Sequential mutation of a minibinder against a GAF and ANTAR domain-containing protein

The target was a GAF and ANTAR domain-containing protein from Actinomycetota.

Target sequence: MTSRQDPARTPSDKRRSLESSEGPGLGREELLTRTFVDLADTLVDDYDVIDSLELLGHRCVDILGIEEAGVVLDDQRGQLEVLGSSSQRMRMVQLLELEVEEGPCLDSFRSGAPVRADELEATKQRWPRFGPSALEAGFRSVYALPMRLRGECIGALNLFANRPGALVRSDEVPAQALADVATIGILQRRFLHEHQVLTEQLQTALDTRIVIEQAKGMVAEQAKTEIDGAFELIRSYARDNNIALASVARKVVEGRLDAAALRRRRDGSAR

Starting binder sequence: MLIKELTVEIRKKPFTIKIYRLDDDGTYLLEVSGDGMKPFKEEFEIDDDLDEWQVVTKLFPVAISKIQEWLFQEKLKKKQ

The predicted pose of the binder on its target:
């Protein structure tokens, strides 16, 4: 099977591909593939996550032929945040959903399943507060896709359109795939961030050990004593003066404390 | 039958993604490879109501996940 472009020159699709901001010559399939790769590349650190999620929103508009898209994520502190919106109109509707604690995004996040409303006017019983406000904003259909992996749901990708039934069922496949790739990137970023912090903590501990070992050697030479005895001088001084061991060792290495200063203690206690 | 083959570049490294249709009953093989990567091969049962483009689209996130998992593990090895 060779890749085929689906050019916007078909009469039924006049308002599509030629006006795409991401690549006017790209077919829908190629734009989708490029978007998957772009998401995989850009969801690496915390600074880029908002830019990546706004890119996702704009690509959803272009690929899926809907009017607005946005992302809501769990901040891991018990709050949902609007992190990506294709427009101010979309952002305002997403914020309203969170304020009233009712709507398709919340239903999808809580259930871990897609939510589909082809006719917002028919959802008054389901969303009595959200529905009328979304209609007032000009939306007529809404779709929320869970952002989940391995049983963990971290948010939802929300798609809004100005006409009923705008997301045909066959396009739920690429929509969910976009949500899935974004989820993979966000979860990998969260795991990598936690790992980098741990690695830095280990490196700090190793650097501290190096300074302490240097100080022990210097004091042992200055005091003409064994390494264990030199360490006890450093440790006792730190304890007696309520100073971190590493700080005393650093002063020794820097030449600001010597063995004689460490020994000026009066009691010679065995600590 | 090979239904899709493409090379993608992720974090400046090339990876090859191949998708085969193994039968007419919705069985597909996803194959992902890259330099130094143990080739990933896995069969998937996909609803036979989907066309080939939808199948490729559904399997692509799995390929991306395996590529990113490999890249992460390589990063951990080099830090040890």
């Amino acid at each position: 099977m060779t890749s085929r472009q689906d050019p916007a020159r078909t009469p039924s699709d006049k308002r599509r591909s030629l006006e795409s901001s991401e690549g006017p010559g790209l077919g829908r399939e190629e734009l989708l593939t490029r978007t998957f790769v772009d998401l995989a590349d850009t969801l690496v650190d915390d600074y880029d996550v908002i830019d990546s999620l706004e890119l996702l929103g704009h690509r959803c508009v272009d690929i899926l032929g809907i009017e607005e898209a946005g992302v809501v994520l769990d901040d891991q502190r018990g709050q949902l945040e609007v992190l990506g919106s294709s427009s101010q109109r979309m952002r305002m509707v997403q914020l309203l959903e969170l304020e009233v604690e009712e709507g398709p995004c919340l239903d999808s996040f809580r259930s871990g399943a897609p939510v589909r409303a082809d006719e917002l006017e028919a959802t008054k019983q389901r969303w009595p507060r959200f529905g009328p406000s979304a209609l007032e904003a000009g939306f007529r259909s809404v779709y929320a896709l869970p952002m989940r992996l391995r049983g963990e749901c971290i948010g939802a990708l929300n798609l809004f359109a100005n006409r009923p039934g705008a997301l045909v069922r066959s396009d739920e496949v690429p929509a969910q795939a976009l949500a899935d790739v974004a989820t993979i990137g966000i979860l990998q970023r969260r795991f990598l961030h936690e790992h980098q912090v741990l690695t830095e903590q280990l490196q700090t501990a190793l650097d501290t050990r190096i300074v302490i070992e240097q100080a022990k050697g210097m004091v042992a030479e200055q005091a003409k004593t064994e390494i264990d005895g030199a360490f006890e001088l450093i440790r006792s001084y730190a304890r007696d003066n309520n100073i971190a061991l590493a700080s005393v060792a650093r002063k020794v290495v820097e030449g600001r404390l010597d063995a004689a200063a460490l020994r000026r203690r009066r009691d010679g206690s065995a600590r | 039958m090979l239904i899709k083959e493409l090379t993608v570049e992720i974090r400046k490294k090339p990876f090859t993604i191949k998708i085969y249709r193994l039968d007419d009953d919705g069985t597909y093989l996803l194959e992902v490879s890259g330099d130094g990567m143990k080739p990933f091969k896995e069969e998937f049962e996909i609803d036979d109501d989907l066309d080939e483009w939808q199948v490729v689209t559904k399997l692509f996130p799995v390929a991306i996940s395996k590529i990113q998992e490999w890249l992460f593990q390589e990063k951990l090895k080099k830090k040890q």

All structures and effects reported here came from computational prediction of the interface, not from measurement.

The first candidate carried R11Q/W53F. In a binder loop, Arg11 had hydrogen-bonded through its backbone to target Asp41 and touched Val44, while Trp53, on the binder helix, had rested on target Glu29, Leu32 and Pro174. Predicted binding rose, and the candidate became the incumbent. Gln11 kept the backbone bond, Phe53 stayed against Glu29 and Leu32, and binder Ile10, Gln68 and Phe72 gained packing. Smaller side chains may have let the binder settle closer, though neither mutation was tested alone.

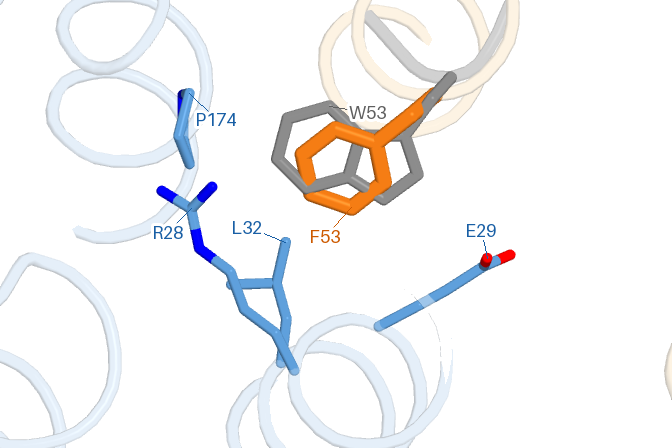
W53F beside target Arg28, Glu29, Leu32 and Pro174, with the old side chain in gray, the new one in orange and target residues in blue. Only one of the repeated predictions is pictured each time, with dashes for its possible hydrogen bonds; a bond that most other predictions lack is treated as absent in the text.

I64V/K75A shortened two helix residues: Ile64, which lay against target Ala40 and Val181, and Lys75, which lay against target Leu192. The binder was predicted to grip far more loosely than the incumbent, and both mutations were discarded. Val64 only grazed target Phe36, Ala40 and Val181, and Ala75 made no stable contact. Lost nonpolar packing at either site could explain the decline.

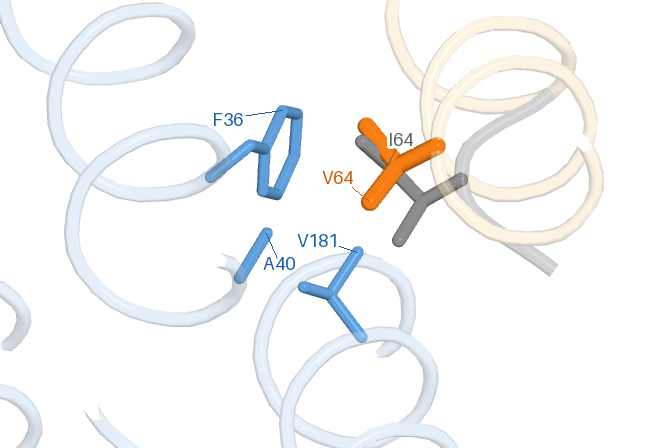
I64V beside target Phe36, Ala40 and Val181.

P61T/F72L changed binder Pro61, which contacted target Ala177, Asp180 and Val181, and binder Phe72, which contacted target Gln188, Phe191 and Leu192. The prediction was essentially no change in binding, so the incumbent stayed. Thr61 retained only Val181, whereas Leu72 kept the partners of the phenylalanine. A large aliphatic side chain apparently could stand in for the ring at position 72.

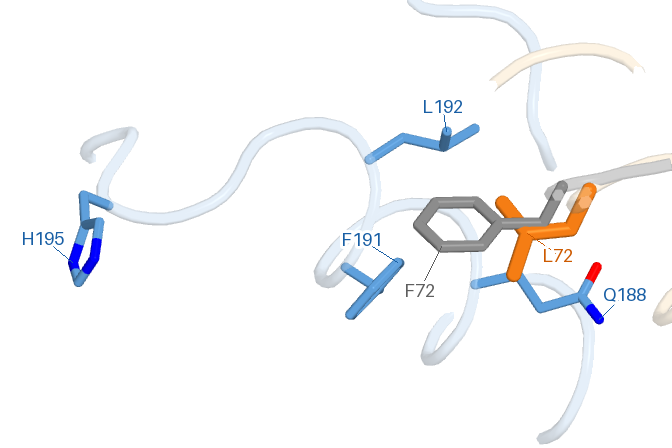
F72L beside target Gln188, Phe191, Leu192 and His195.

The next candidate combined L6N/I64K. Leu6, on the binder's first strand, had only brushed target Thr33, while Ile64 sat against target Ala40 and Val181. Modelled binding dropped sharply, and the pair was rejected. The binder could not be placed reliably, so its new contacts were unknown. A plausible cause was the cost of burying a charged lysine against a nonpolar patch.

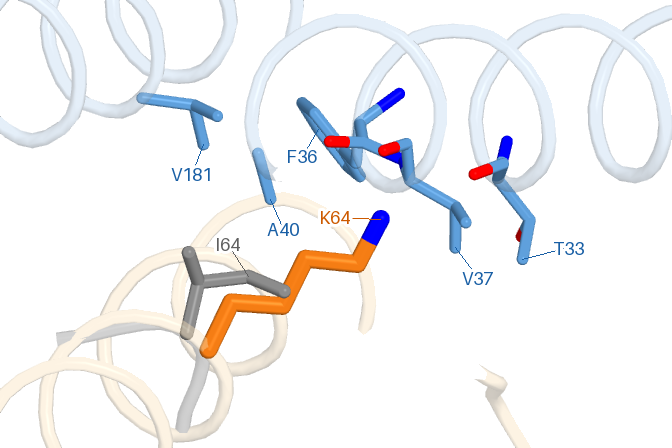
I64K laid onto the incumbent's pose, beside target Thr33, Phe36, Val37, Ala40 and Val181.

T57A/Q68I replaced two polar helix residues. Thr57 had touched target Leu32, Val173 and Pro174, and Gln68 had touched target Ile184 and formed backbone-mediated hydrogen bonds with Ala40 and Gln188. This binder was expected to grip more tightly than the incumbent and replaced it. The pose shifted, leaving Ala57 against Pro174 and Ile68 against Ala40, Val44 and Gln188, while binder Gln11 formed further hydrogen bonds to target Asp41. Isoleucine probably suited the largely nonpolar surface, and alanine may have made room for the shift.

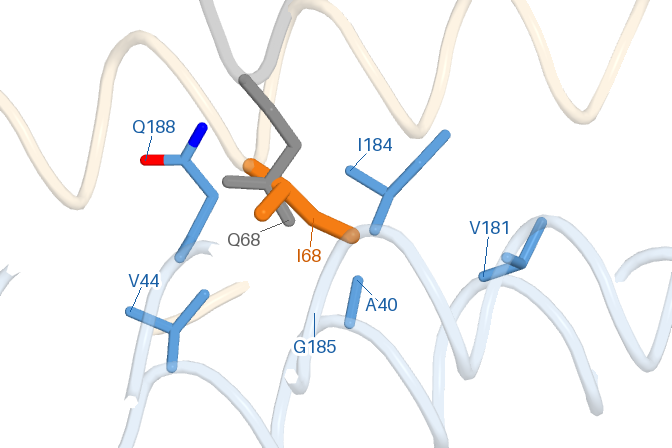
Q68I beside target Ala40, Val44, Ile184 and Gln188.

F60I/L76Y altered binder Phe60, which covered target Thr33 and Phe36, and binder Leu76, which met target Phe191, Leu192 and His195. The result was a worse predicted binder, which was not kept. Ile60 reached only Phe36, and Tyr76 only Leu192. Each replacement seemed to fit less of the target surface than its predecessor.

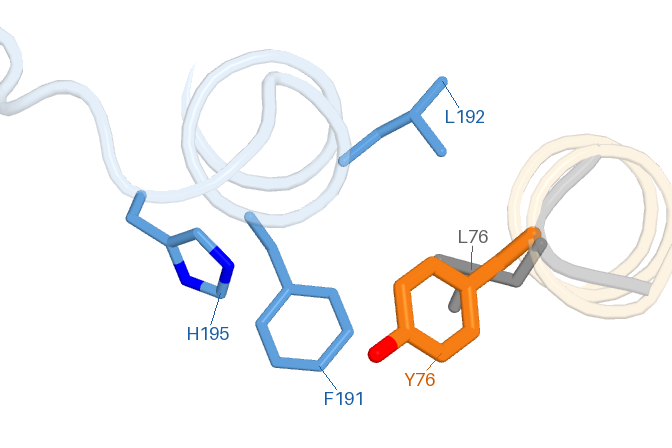
L76Y beside target Phe191, Leu192 and His195.

A57L/F72N was tried next. Binder Ala57 had touched target Pro174, and binder Phe72 had lain among target Val44, Gln188, Arg189 and Leu192. Computed binding fell steeply, and the incumbent stood. Leu57 added contacts with target Leu32, Phe36 and Val173, but neighbouring binder residues 53, 54 and 56 lost interactions, and Asn72 kept only Leu192. The leucine may have propped up its end of the helix, while the small, polar asparagine left a broad patch uncovered.

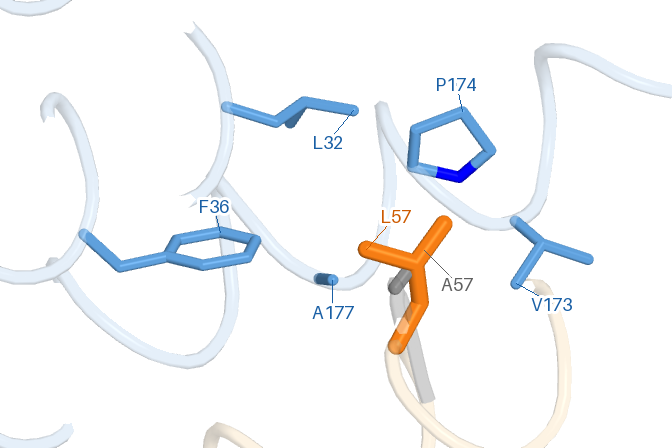
A57L beside target Leu32, Phe36, Val173 and Pro174.

E69H/K79T changed binder Glu69, in marginal contact with target Gln188, and binder Lys79, which leaned on target Gln196. The candidate was predicted to grip about as tightly as the incumbent and was not adopted. His69 remained marginal, and Thr79 only skimmed target His195 and Gln196, suggesting that neither original side chain had contributed much.

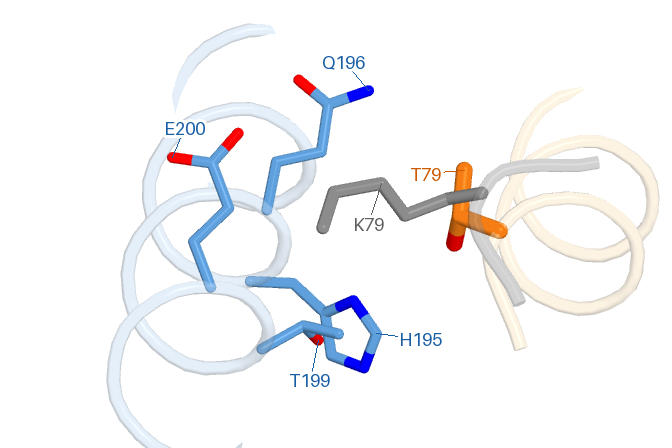
K79T beside target His195, Gln196, Thr199 and Glu200.

F53W/K58L returned tryptophan to position 53, where phenylalanine contacted target Arg28, Glu29, Leu32 and Pro174, and replaced binder Lys58, which contacted target Val173. The prediction was a worse binder, and it was set aside. Both new side chains kept the same partners, although binder Gln54 lost its hydrogen bond to the backbone of target Ser170. The contacts did not clearly explain the decline.

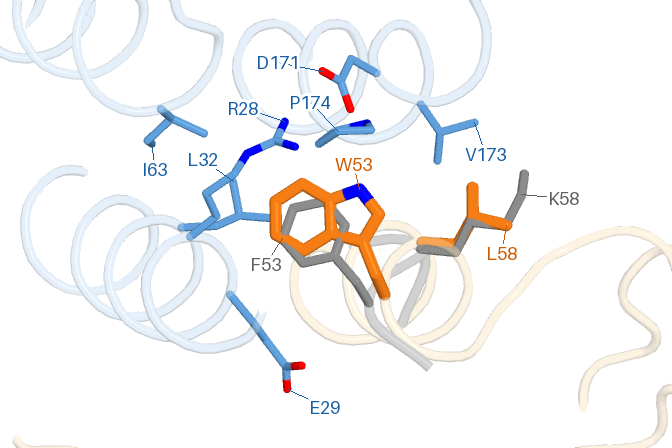
F53W/K58L beside target Arg28, Glu29, Leu32, Val173 and Pro174.

F53Q/F60E exchanged two binder rings for polar side chains. Phe53 had occupied the patch around target Glu29 and Leu32, and Phe60 had covered target Thr33 and Phe36. Predicted binding dropped by a wide margin, and both phenylalanines were retained. Gln53 scarcely reached Glu29, and binder Gln54, Val56 and Ala57 lost contacts. Glu60 kept its partners and hydrogen-bonded to Thr33, but this probably could not offset the lost packing and a charge placed beside Phe36.

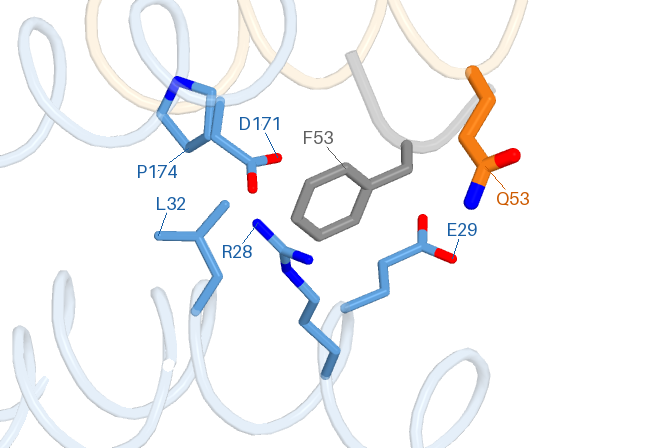
F53Q beside target Arg28, Glu29, Leu32 and Pro174.

L6Q/K79H changed binder Leu6, still only brushing target Thr33, and binder Lys79, which rested on target Gln196. The modelled grip was tighter than the incumbent's, and both mutations were carried forward. Gln6 remained peripheral, whereas His79 both packed against Gln196 and hydrogen-bonded to it. That bond was the likeliest source of the gain, although a contribution from Gln6 could not be excluded.

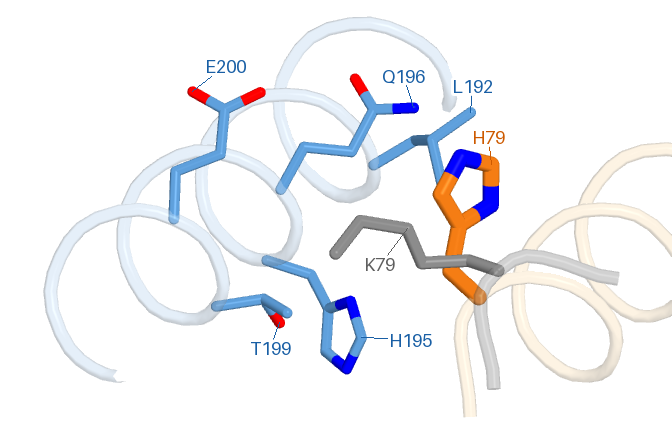
K79H beside target Leu192, His195 and Gln196.

I10W/F72S enlarged binder Ile10, which lay on target Val37, Ala40 and Asp41, and shrank binder Phe72, which spanned target Val44, Gln188, Arg189 and Leu192. The computed outcome was a worse binder, so the incumbent remained. Trp10 kept the same partners, but adjacent Gln11 lost its hydrogen bonds to Asp41. Ser72 hydrogen-bonded to Gln188 yet packed only against Leu192. Displacement of the loop by tryptophan and reduced coverage by serine were both plausible causes.

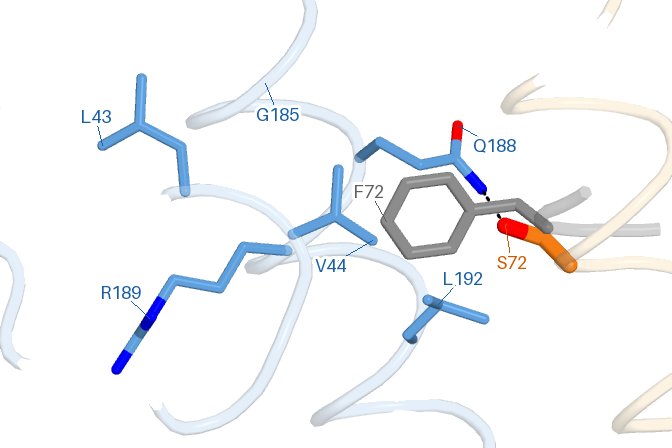
F72S beside target Val44, Gln188, Arg189 and Leu192.

E52D/V56I involved binder Glu52, which had no persistent target contact, and binder Val56, which touched target Glu29. Predicted binding held steady, and the mutations were not kept. Asp52 likewise found no stable partner, and Ile56 still touched Glu29, so these small changes in size appeared to matter little.

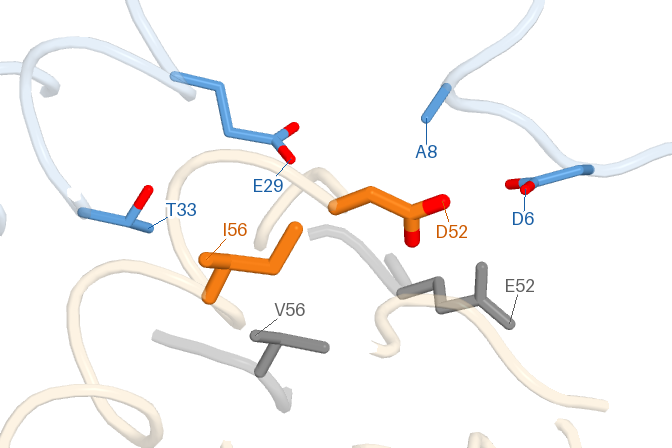
E52D/V56I with target residues including Glu29 and Thr33.

E9F/F53Y replaced binder Glu9, which grazed target Val37, and added a hydroxyl to Phe53, seated on target Arg28, Glu29, Leu32 and Pro174. The binder was expected to hold about as tightly as the incumbent, which stayed in place. Phe9 hardly engaged Val37, and Tyr53 reproduced the phenylalanine's contacts, suggesting that either six-membered ring fitted this site.

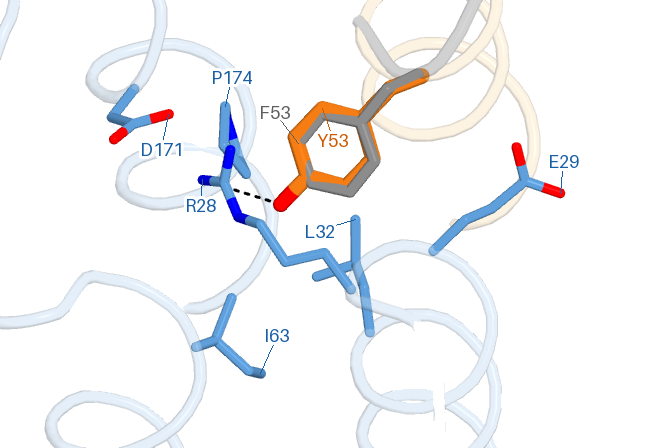
F53Y beside target Arg28, Glu29, Leu32 and Pro174.

Q6E/Q54E put negative charges at binder Gln6, in slight contact with target Thr33, and binder Gln54, which hydrogen-bonded to the backbone of target Ser170. No appreciable change in binding was predicted, and the glutamines were kept. Glu6 stayed peripheral, while Glu54 lost the bond and only brushed target Ser170 and Val173. That bond therefore seemed dispensable, making it a poor explanation for the earlier F53W/K58L result.

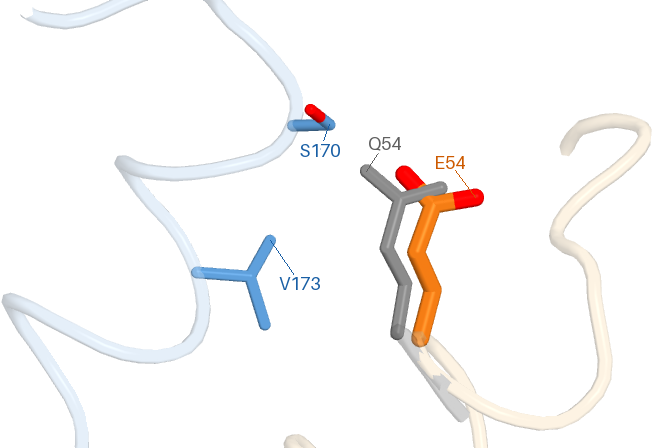
Q54E beside target Ser170 and Val173.

I10K/H79N changed binder Ile10, set against target Val37, Ala40 and Asp41, and binder His79, bonded to target Gln196. Modelled binding fell markedly, and the candidate was rejected. Lys10 formed a salt bridge with Asp41 and a hydrogen bond to the Ala40 backbone but left Val37, and Asn79 made no lasting contact. Binder Gln11 lost backbone-mediated bonds to Asp41, and binder Lys4 lost its salt bridge to target Glu29. The new polar interactions apparently did not repay these losses.

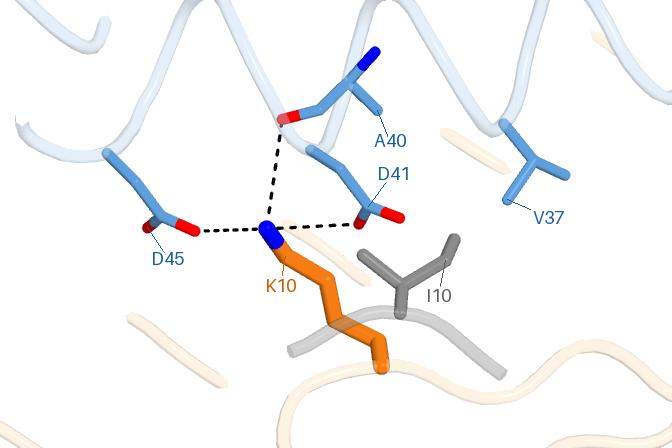
I10K beside target Val37, Ala40, Asp41 and Asp45.

The best design overall carried L6Q/R11Q/W53F/T57A/Q68I/K79H. It was predicted to bind far better than the starting design, with a confidently modelled interface.

Final binder sequence: MLIKEQTVEIQKKPFTIKIYRLDDDGTYLLEVSGDGMKPFKEEFEIDDDLDEFQVVAKLFPVAISKIIEWLFQEKLKKHQ

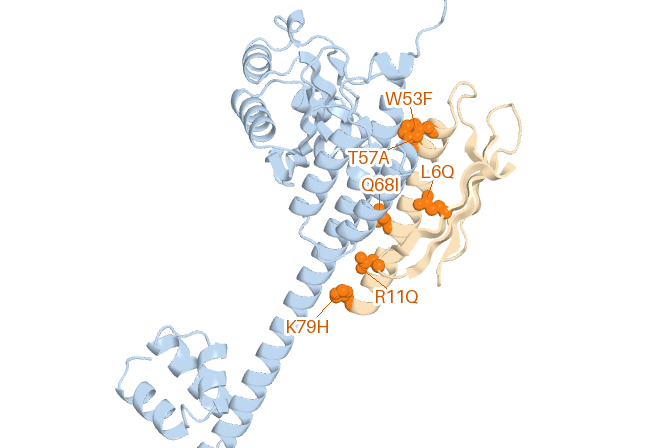
The whole final complex, with the target in pale blue, the binder in pale orange and side chains that differ from the start as orange spheres.

Taken together, the predictions favored a binder helix with a largely nonpolar face, although every mutation was tested in a pair and single-site preferences remained inferences. That face carried phenylalanine or tyrosine at position 53 against target Glu29 and Leu32, a small residue at 57 against target Pro174, and phenylalanine at 60 and isoleucine at 64 around target Phe36. It continued with isoleucine at 68 against target Ala40 and Val44, then a large hydrophobic residue at 72 and leucine at 76 near target Leu192. On the strand, isoleucine at 10 covered target Val37 and Ala40.

Around this core, the favored design paired binder Gln11 with target Asp41, binder His79 with target Gln196, and binder Lys4 and Lys75 with target Glu29 and Asp46, respectively. Binder positions 9, 52, 54, 56 and 69 tolerated the substitutions tried. The predictions disfavored candidates with a charge at 10, 60 or 64, a smaller polar residue at 53 or 72, trimmed side chains at 60, 64 or 75, tryptophan at 10 or 53, or leucine at 57. New hydrogen bonds or salt bridges did not rescue predicted binding in candidates that gave up core packing.